Mutating a minibinder against hematopoietic prostaglandin D synthase

Target, hematopoietic prostaglandin D synthase: MPNYKLTYFNMRGRAEIIRYIFAYLDIQYEDHRIEQADWPEIKSTLPFGKIPILEVDGLTLHQSLAIARYLTKNTDLAGNTEMEQCHVDAIVDTLDDFMSCFPWAEKKQDVKEQMFNELLTYNAPHLMQDLDTYLGGREWLIGNSVTWADFYWEICSTTLLVFKPDLLDNHPRLVTLRKKVQAIPAVANWIKRRPQTKL

Starting binder: SHHGRPLSNAEFQRRLSAARERIEELKAAGDEDAAREHYAQFARDIDELIEDNSPAEAQQYRLQARILDIFQFDPYANQ

In silico complex, binder last:
Amino acid sequence: MPNYKLTYFNMRGRAEIIRYIFAYLDIQYEDHRIEQADWPEIKSTLPFGKIPILEVDGLTLHQSLAIARYLTKNTDLAGNTEMEQCHVDAIVDTLDDFMSCFPWAEKKQDVKEQMFNELLTYNAPHLMQDLDTYLGGREWLIGNSVTWADFYWEICSTTLLVFKPDLLDNHPRLVTLRKKVQAIPAVANWIKRRPQTKL
Amino acid sequence: SHHGRPLSNAEFQRRLSAARERIEELKAAGDEDAAREHYAQFARDIDELIEDNSPAEAQQYRLQARILDIFQFDPYANQ
């Protein structure tokens, strides 16, 4: 078993998908949570200046979704066929495309607030409807068992619900999917023991 | 407001902008407790003023108030 060290802020954010995967696969790792004050120095040491990073026996990996694909390859979280794996990637990328639209780095607070408001008011409901239609009456987003696309759905929607608690009021099937992910024993245990943060 | 007048978007935006400005002033002065209390009072005022608004309007105003809260007070929201 490689030695794993995950470095990110004390928040769910882009690292949480990696934490869910480690929990589900029962893989031990160092969950290294840096403080904002330490970030400028740490940032200067990174080849691409971004976190999360995952050190695997001292070798540095970056890009949260690339790391997630690396960890889930050849596991039951990846999808059971080549086609299912493509669909897993497509749903994850669709979710990430939307989450990446949020202007977290915008320095003008009134502009940032207005852009968040517009994305949450107009764009988020359309994505929820598209995901609801895609899920249909099925138990999981892809195939007949949980994949890391279901994890990423629960993670992204948790953050969206912090801003907009009514987001899923008209989507009971999507709420049920969140609950099914949260009820997976390893995931439930991680959610209970993780640091409690808003984001 | 309580007995029949919905809060207009223009008045809500004025109140939101004023709250943001005052919270930023208090934080710059180092008074985090006063900043948080100012937000709490703003949120209580909005809840009273939107009693006669439609559910959709009320949800919209509460969303904007929550966005203000997160960006003013969450340590990682501006990363």
């Amino acid at each position: 078993m490689p030695n794993y060290k995950l470095t990110y802020f004390n928040m769910r954010g882009r690292a949480e998908i990696i934490r869910y995967i480690f929990a589900y696969l029962d893989i031990q790792y160092e969950d290294h949570r840096i403080e904002q004050a330490d970030w400028p120095e740490i940032k200067s040491t990174l080849p691409f200046g971004k976190i999360p990073i995952l050190e695997v026996d001292g070798l540095t990996l970056h890009q949260s979704l690339a790391i997630a694909r690396y960890l889930t390859k050849n596991t039951d979280l990846a999808g059971n066929t080549e086609m299912e794996q493509c669909h897993v990637d497509a749903i994850v990328d669709t979710l990430d495309d939307f989450m990446s639209c949020f202007p977290w780095a915008e320095k003008k607070q009134d502009v940032k607030e207005q852009m968040f408001n517009e994305l949450l008011t107009y764009n988020a409901p359309h994505l929820m409807q598209d995901l609801d239609t895609y899920l249909g009456g099925r138990e999981w987003l892809i195939g007949n068992s949980v994949t890391w696309a279901d994890f990423y759905w629960e993670i992204c929607s948790t953050t969206l619900l912090v801003f907009k608690p009514d987001l899923l009021d008209n989507h009971p099937r999507l709420v049920t999917l969140r609950k099914k992910v949260q009820a997976i024993p390893a995931v439930a245990n991680w959610i209970k023991r993780r640091p409690q943060t808003k984001l | 407001s309580h007995h029949g007048r919905p809060l207009s978007n223009a008045e809500f935006q004025r109140r939101l902008s004023a709250a943001r400005e005052r919270i930023e002033e208090l934080k710059a002065a180092g008074d985090e407790d006063a900043a948080r209390e100012h937000y709490a009072q703003f949120a209580r005022d909005i809840d009273e003023l939107i009693e006669d608004n439609s559910p959709a309007e009320a949800q919209q105003y509460r969303l904007q108030a929550r966005i203000l809260d997160i960006f003013q007070f969450d340590p990682y929201a501006n990363q």

All structures and effects on binding here are a prediction model's plausible guesses, not measurements.

1. In this model, I67Y/I70L/N78V appears to leave the binder far worse at binding the target. Binder I67 lies against target E113, F116, N117, L120 and F163, and the bulkier tyrosine loses E113 and F116. L70 trades target K198 for V162, and V78 cannot make asparagine's hydrogen bonds to target Q109 and K112. Any of these losses could matter. The starting design remains the current lead.

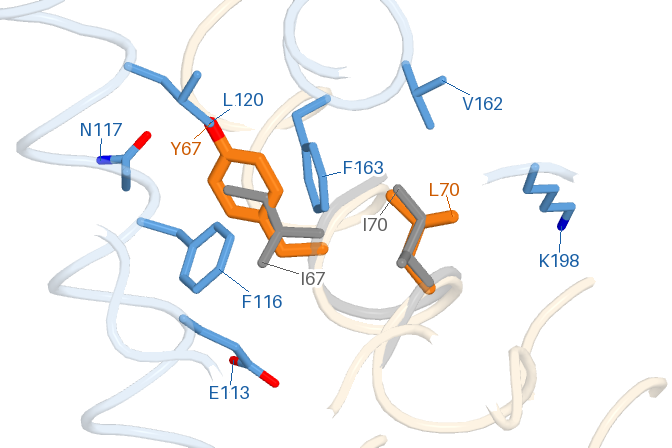
I67Y and I70L near target F116, L120 and F163, with old side chains gray, new ones orange and target residues blue. In every panel, a dashed line is a polar contact in that particular model; some don't hold up in repeat predictions, and the text doesn't count them.

2. Grafting Q59Y/I67P onto the current lead greatly loosens its predicted grip on the target. The mutant cannot be placed reliably, so its contacts are unknown. Proline plausibly disrupts binder helix 3 where I67 meets the target, and Q59Y also replaces a hydrogen-bond partner of target D166.

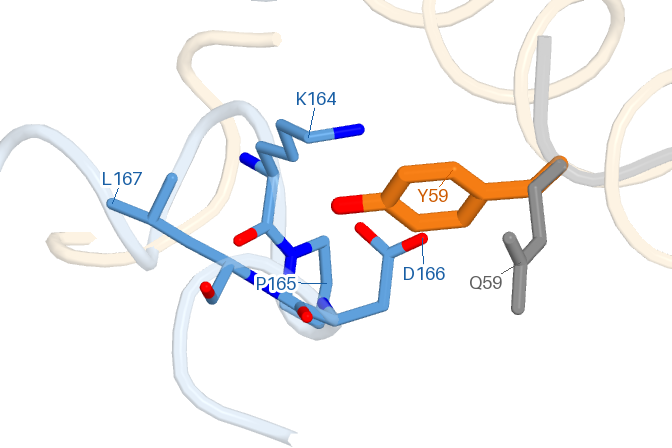
Q59Y laid onto the earlier design's pose, near target K164, P165 and D166.

3. L68R/F71T/Q79M is predicted to impair binding severely. R68 gains a salt bridge to target E113 while binder R20 loses its own. T71 hydrogen-bonds to target Q109 but gives up phenylalanine's packing against W104 and F163, and M79 keeps target F9 but loses Q36. The new polar contacts apparently do not repay these losses.

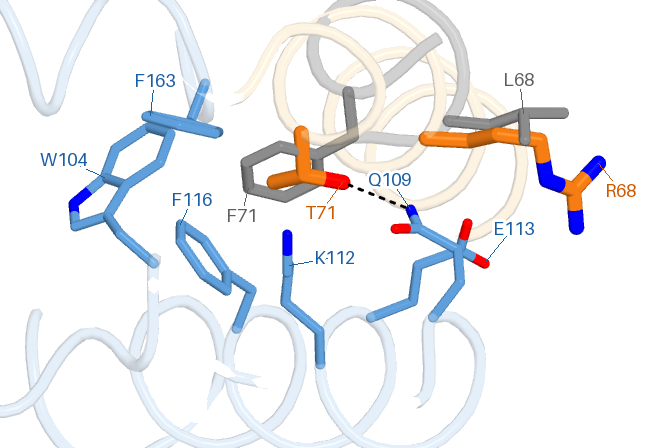
F71T and L68R near target W104, Q109, E113 and F116.

4. For R20Y/Q60Y/F71D, we'd expect binding to be much weaker than the current lead's. Neither tyrosine holds a steady contact, so R20's salt bridge to target E113 and Q60's hydrogen bonds to target N117 and T121 disappear. D71 pairs with target K112 but leaves the aromatic patch of W104, F116 and F163, and the binder shifts.

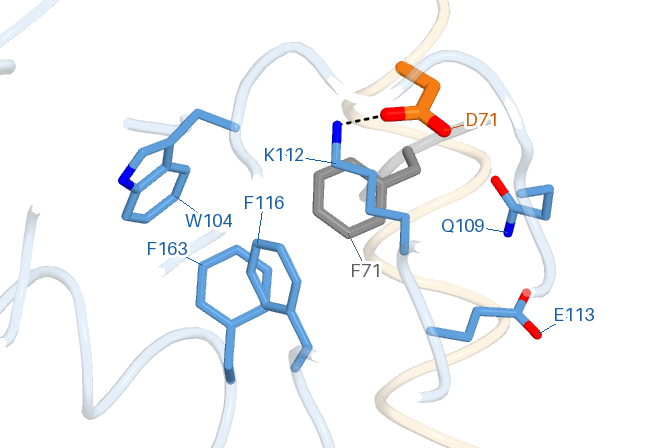
F71D near target W104, K112, F116 and F163.

5. In this model, D69V/F71D appears to make a far poorer binder. No dependable bound arrangement emerges. Valine cannot keep D69's salt bridge to target K198, and aspartate puts a charge where F71 meets the target's aromatic rings, so both mutations are plausible causes.

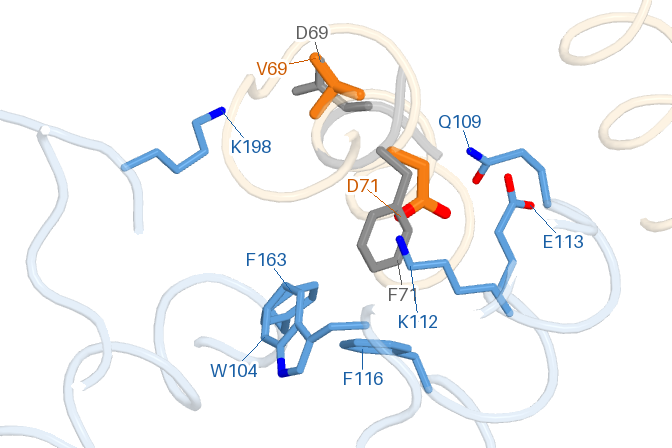
F71D and D69V laid onto the earlier design's pose, near target W104, F116 and K198.

6. Adding F71D/Y76L to the current lead sharply weakens its modelled hold. D71 again exchanges aromatic packing for a salt bridge to target K112, and the binder moves. Y76 rests on target F9, N10, M11 and Q36, whereas L76 only grazes M11 and Q36. F71D has not been isolated, but its recurrence in poor mutants suggests that the site prefers a nonpolar side chain.

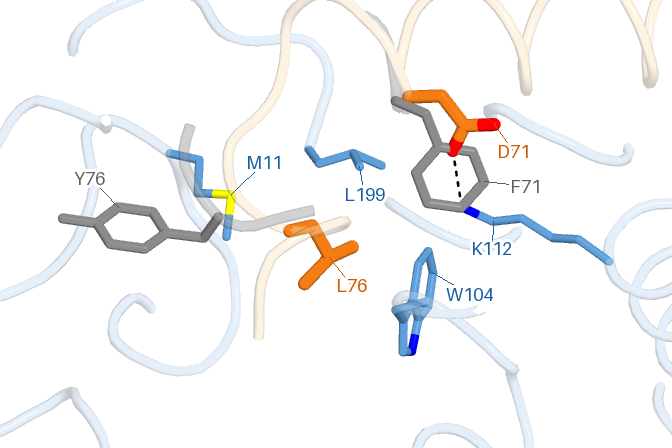
Y76L and F71D near target M11, W104 and K112, with the old binder laid onto the new pose.

7. L63Y/R66W appears to impair predicted binding heavily. The model cannot settle on a placement. In the current lead, L63 fits against target L120, F163 and K164, and R66 hydrogen-bonds to the backbone of target F163. Large rings on neighboring helical turns may crowd this surface.

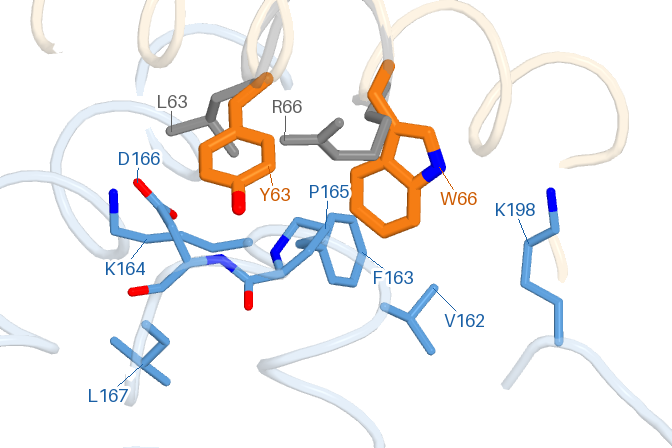
L63Y and R66W laid onto the earlier design's pose, near target F163, K164 and P165.

8. For I50S/Q79L, we'd expect stronger binding than the current lead's. At the binder's C terminus, L79 still packs against target F9 and Q36, without glutamine's hydrogen bond to Q36. Binder Q59 also loses its bond to target D166. Leucine may suit the F9 ring better, though an indirect effect of I50S cannot be excluded; that helix 2 position has no stable target contact before or after. Both mutations carry forward as the current lead.

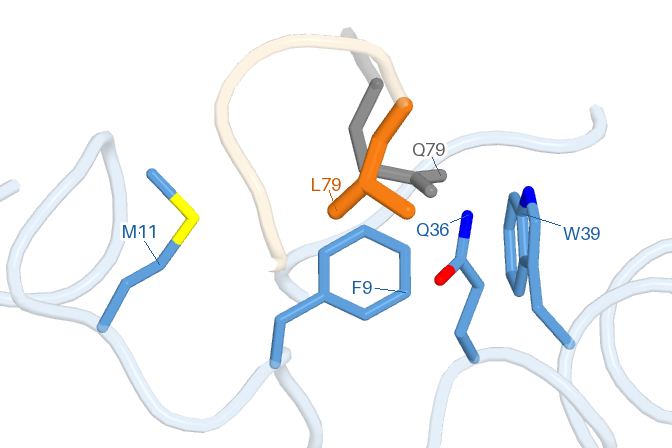
Q79L near target F9, M11, Q36 and W39.

9. In this model, R66W/L68D/N78W leaves the binder much worse at binding. W78 swaps a hydrogen bond to target K112 for contacts with G13, R14, M99 and W104. D68 bonds to target Q109, and W66 leaves target F163 and P165 for K198. The binder repositions, breaking the R20 salt bridge and the Q60 hydrogen bonds, which may cost more than the new contacts supply.

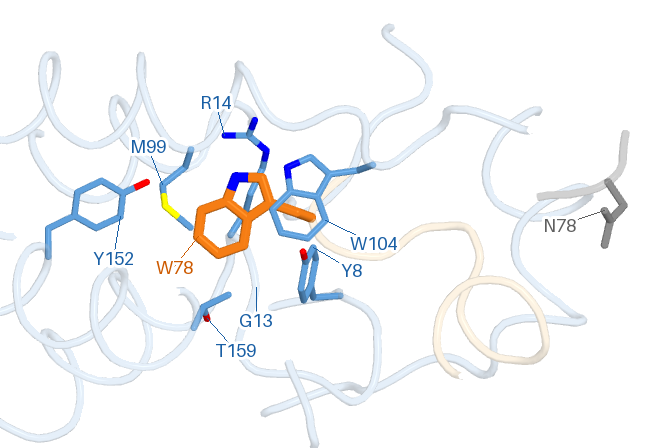
N78W near target G13, R14, M99 and W104, with the old binder laid onto the new pose.

10. Grafting Q59A/Y76D/N78F onto the current lead loosens its predicted grip. D76 loses tyrosine's packing on target F9, N10 and M11, while F78 drops the hydrogen bond to target K112 and merely brushes W104. Binder Q59 is already marginal at the interface, so the loop mutations are the likelier causes.

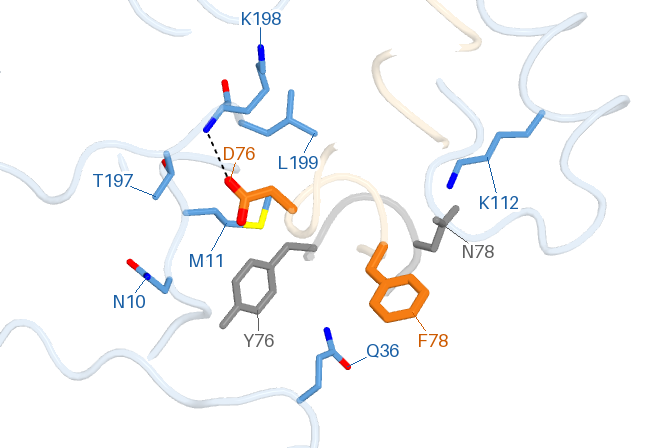
Y76D and N78F near target N10, M11, K112 and L199.

11. N78F/L79Q is predicted to impair binding. F78 again forfeits the bond to target K112 with little packing in return. The restored Q79 does not recover its original contacts, drifting from target F9 and Q36 toward W104 and A105. This fits a preference for N78 and L79 without separating their contributions.

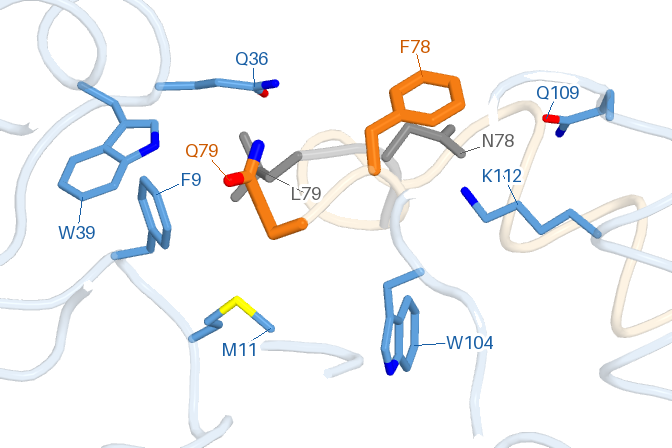
L79Q and N78F near target F9, Q36, W104 and K112.

12. For L68Y/I70A/L79A, expected binding falls far below the current lead's. A70 retains target F163 and L199 but loses K198, and A79 no longer reaches target F9 or Q36. Y68, like the leucine it replaces, hardly meets the target. The binder shifts and loses the polar links of R20 and Q60, perhaps because the alanines are too small to keep it seated.

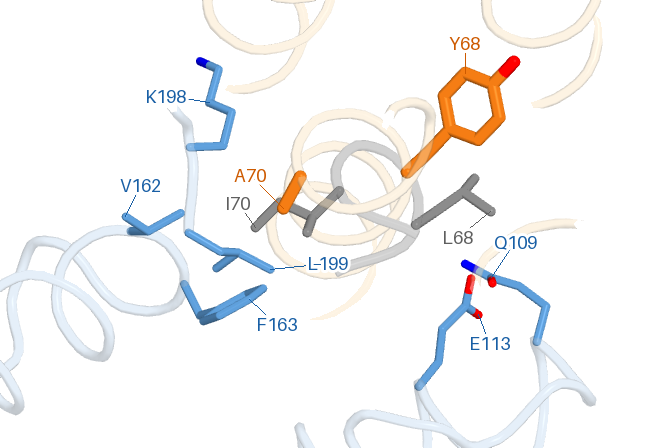
I70A and L68Y near target Q109, F163, K198 and L199.

13. In this model, Q60Y/F71Y appears to leave the binder far less able to bind. Its placement is too uncertain to assign contacts. Q60Y replaces the amide that bonds to target N117 and T121, and F71Y adds a hydroxyl at a largely nonpolar site. Either could be responsible.

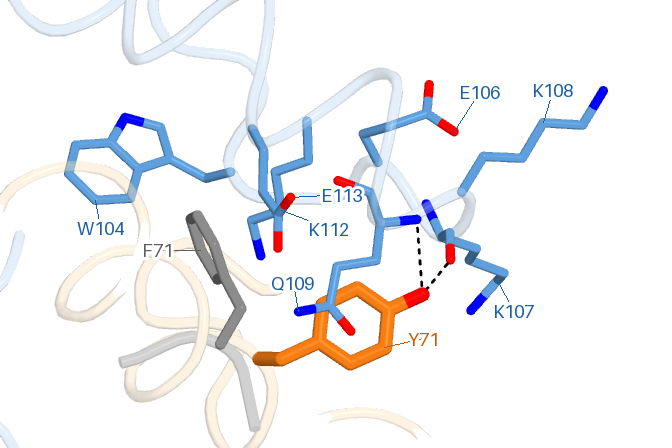
F71Y near target W104, Q109, K112 and E113.

14. Grafting Q59S/R62Q/Y76L onto the current lead leaves its computed grip about unchanged. S59 hydrogen-bonds to target D166, and binder position 62 stays off the interface. L76 keeps target N10 and M11 but loses F9. Leucine thus seems tolerable here, which points further toward F71D as the problem in mutant 6. These mutations are not kept.

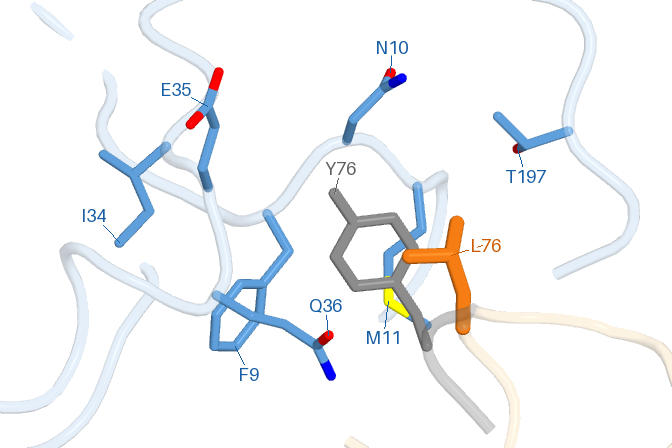
Y76L near target F9, N10, M11 and Q36.

15. A65V/F71L/Q72N is predicted to improve binding. L71 keeps target W104, K112 and F116, exchanges F163 for E113, and adds a backbone hydrogen bond to Q109. Where Q72 only skims target Q109, the shorter N72 bonds to both Q109 and E113. Position 65 makes no lasting target contact either way. In the binder's loop, P75 gains a backbone bond to target Q36 and A77 packs against target W104. Adding hydrogen bonds while preserving nonpolar packing may explain the gain, though no mutation is isolated. This mutant becomes the current lead.

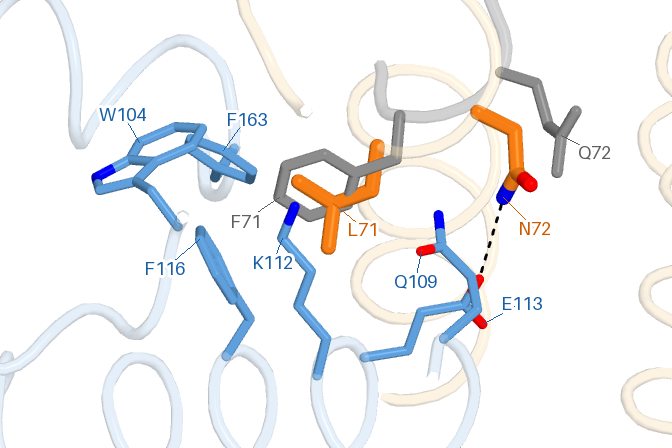
F71L and Q72N near target W104, Q109, E113 and F116.

16. For E24Q/Q59K/R66Q, we'd expect binding on par with the current lead's. Q24 in helix 1 packs more closely against target Q109, and K59 remains peripheral near target D166. Q66 loses target P165 but still lies against F163, and its hydrogen bond moves from the backbone of F163 to that of V162. Glutamine seems to cover much of arginine's role. The current lead stays.

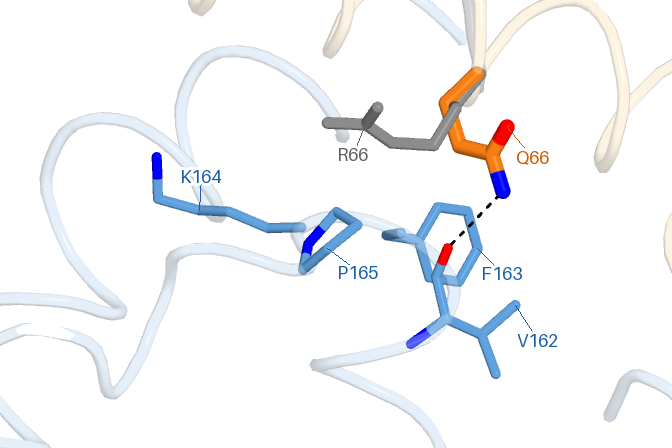
R66Q near target V162, F163, K164 and P165.

17. In this model, R66V/I67T/I70N appears to leave the binder far worse at binding. No trustworthy complex results. Valine cannot supply R66's side-chain hydrogen bond, and polar residues replace the isoleucines that cover target F116, L120, V162, F163 and L199. Together these changes probably undermine the hydrophobic center of the interface.

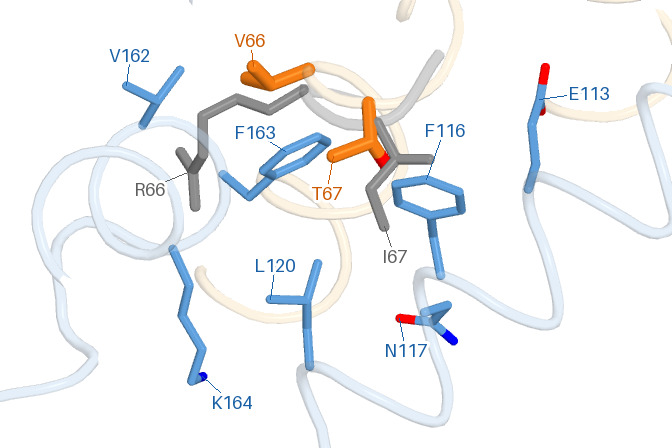
I67T and R66V laid onto the earlier design's pose, near target F116, L120 and F163.

The best design overall is mutant 15, which carries I50S/A65V/F71L/Q72N/Q79L and is predicted to bind far better than the starting design, with a confidently modelled interface.

Final binder: SHHGRPLSNAEFQRRLSAARERIEELKAAGDEDAAREHYAQFARDIDELSEDNSPAEAQQYRLQVRILDILNFDPYANL

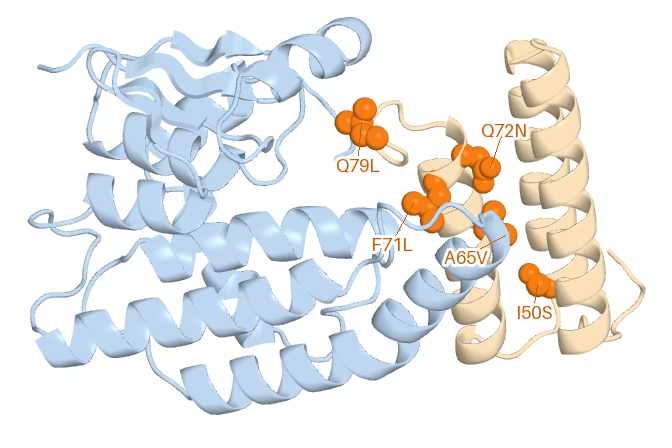
The final complex, with the target pale blue, the binder pale orange and side chains that differ from the start as orange spheres.

The predictions favor a binder whose helix 3 lays medium-sized aliphatic side chains, L63, I67, I70 and L71, across the target surface formed by W104, F116, L120 and F163. Polar residues border this face: binder Q60 bonds to target N117 and T121, binder N72 to target Q109 and E113, and arginine or glutamine at 66 to the target backbone. Binder R20 and D69 form salt bridges to target E113 and K198, respectively. In the binder's tail, the favored residues are tyrosine or leucine at 76 against target N10 and M11, asparagine at 78 bonding to target K112, and leucine at 79 against target F9. Binder positions 59 and 62 seem permissive.

Because mutations always come in groups here, the cautions are inferences. The predictions disfavor charged or hydroxyl-bearing residues at 71, aspartate at 76, large rings at 60, 63, 66 or 78, and replacing the isoleucines at 67 and 70. They also disfavor new contacts that come with a shift of the binder away from its established ones.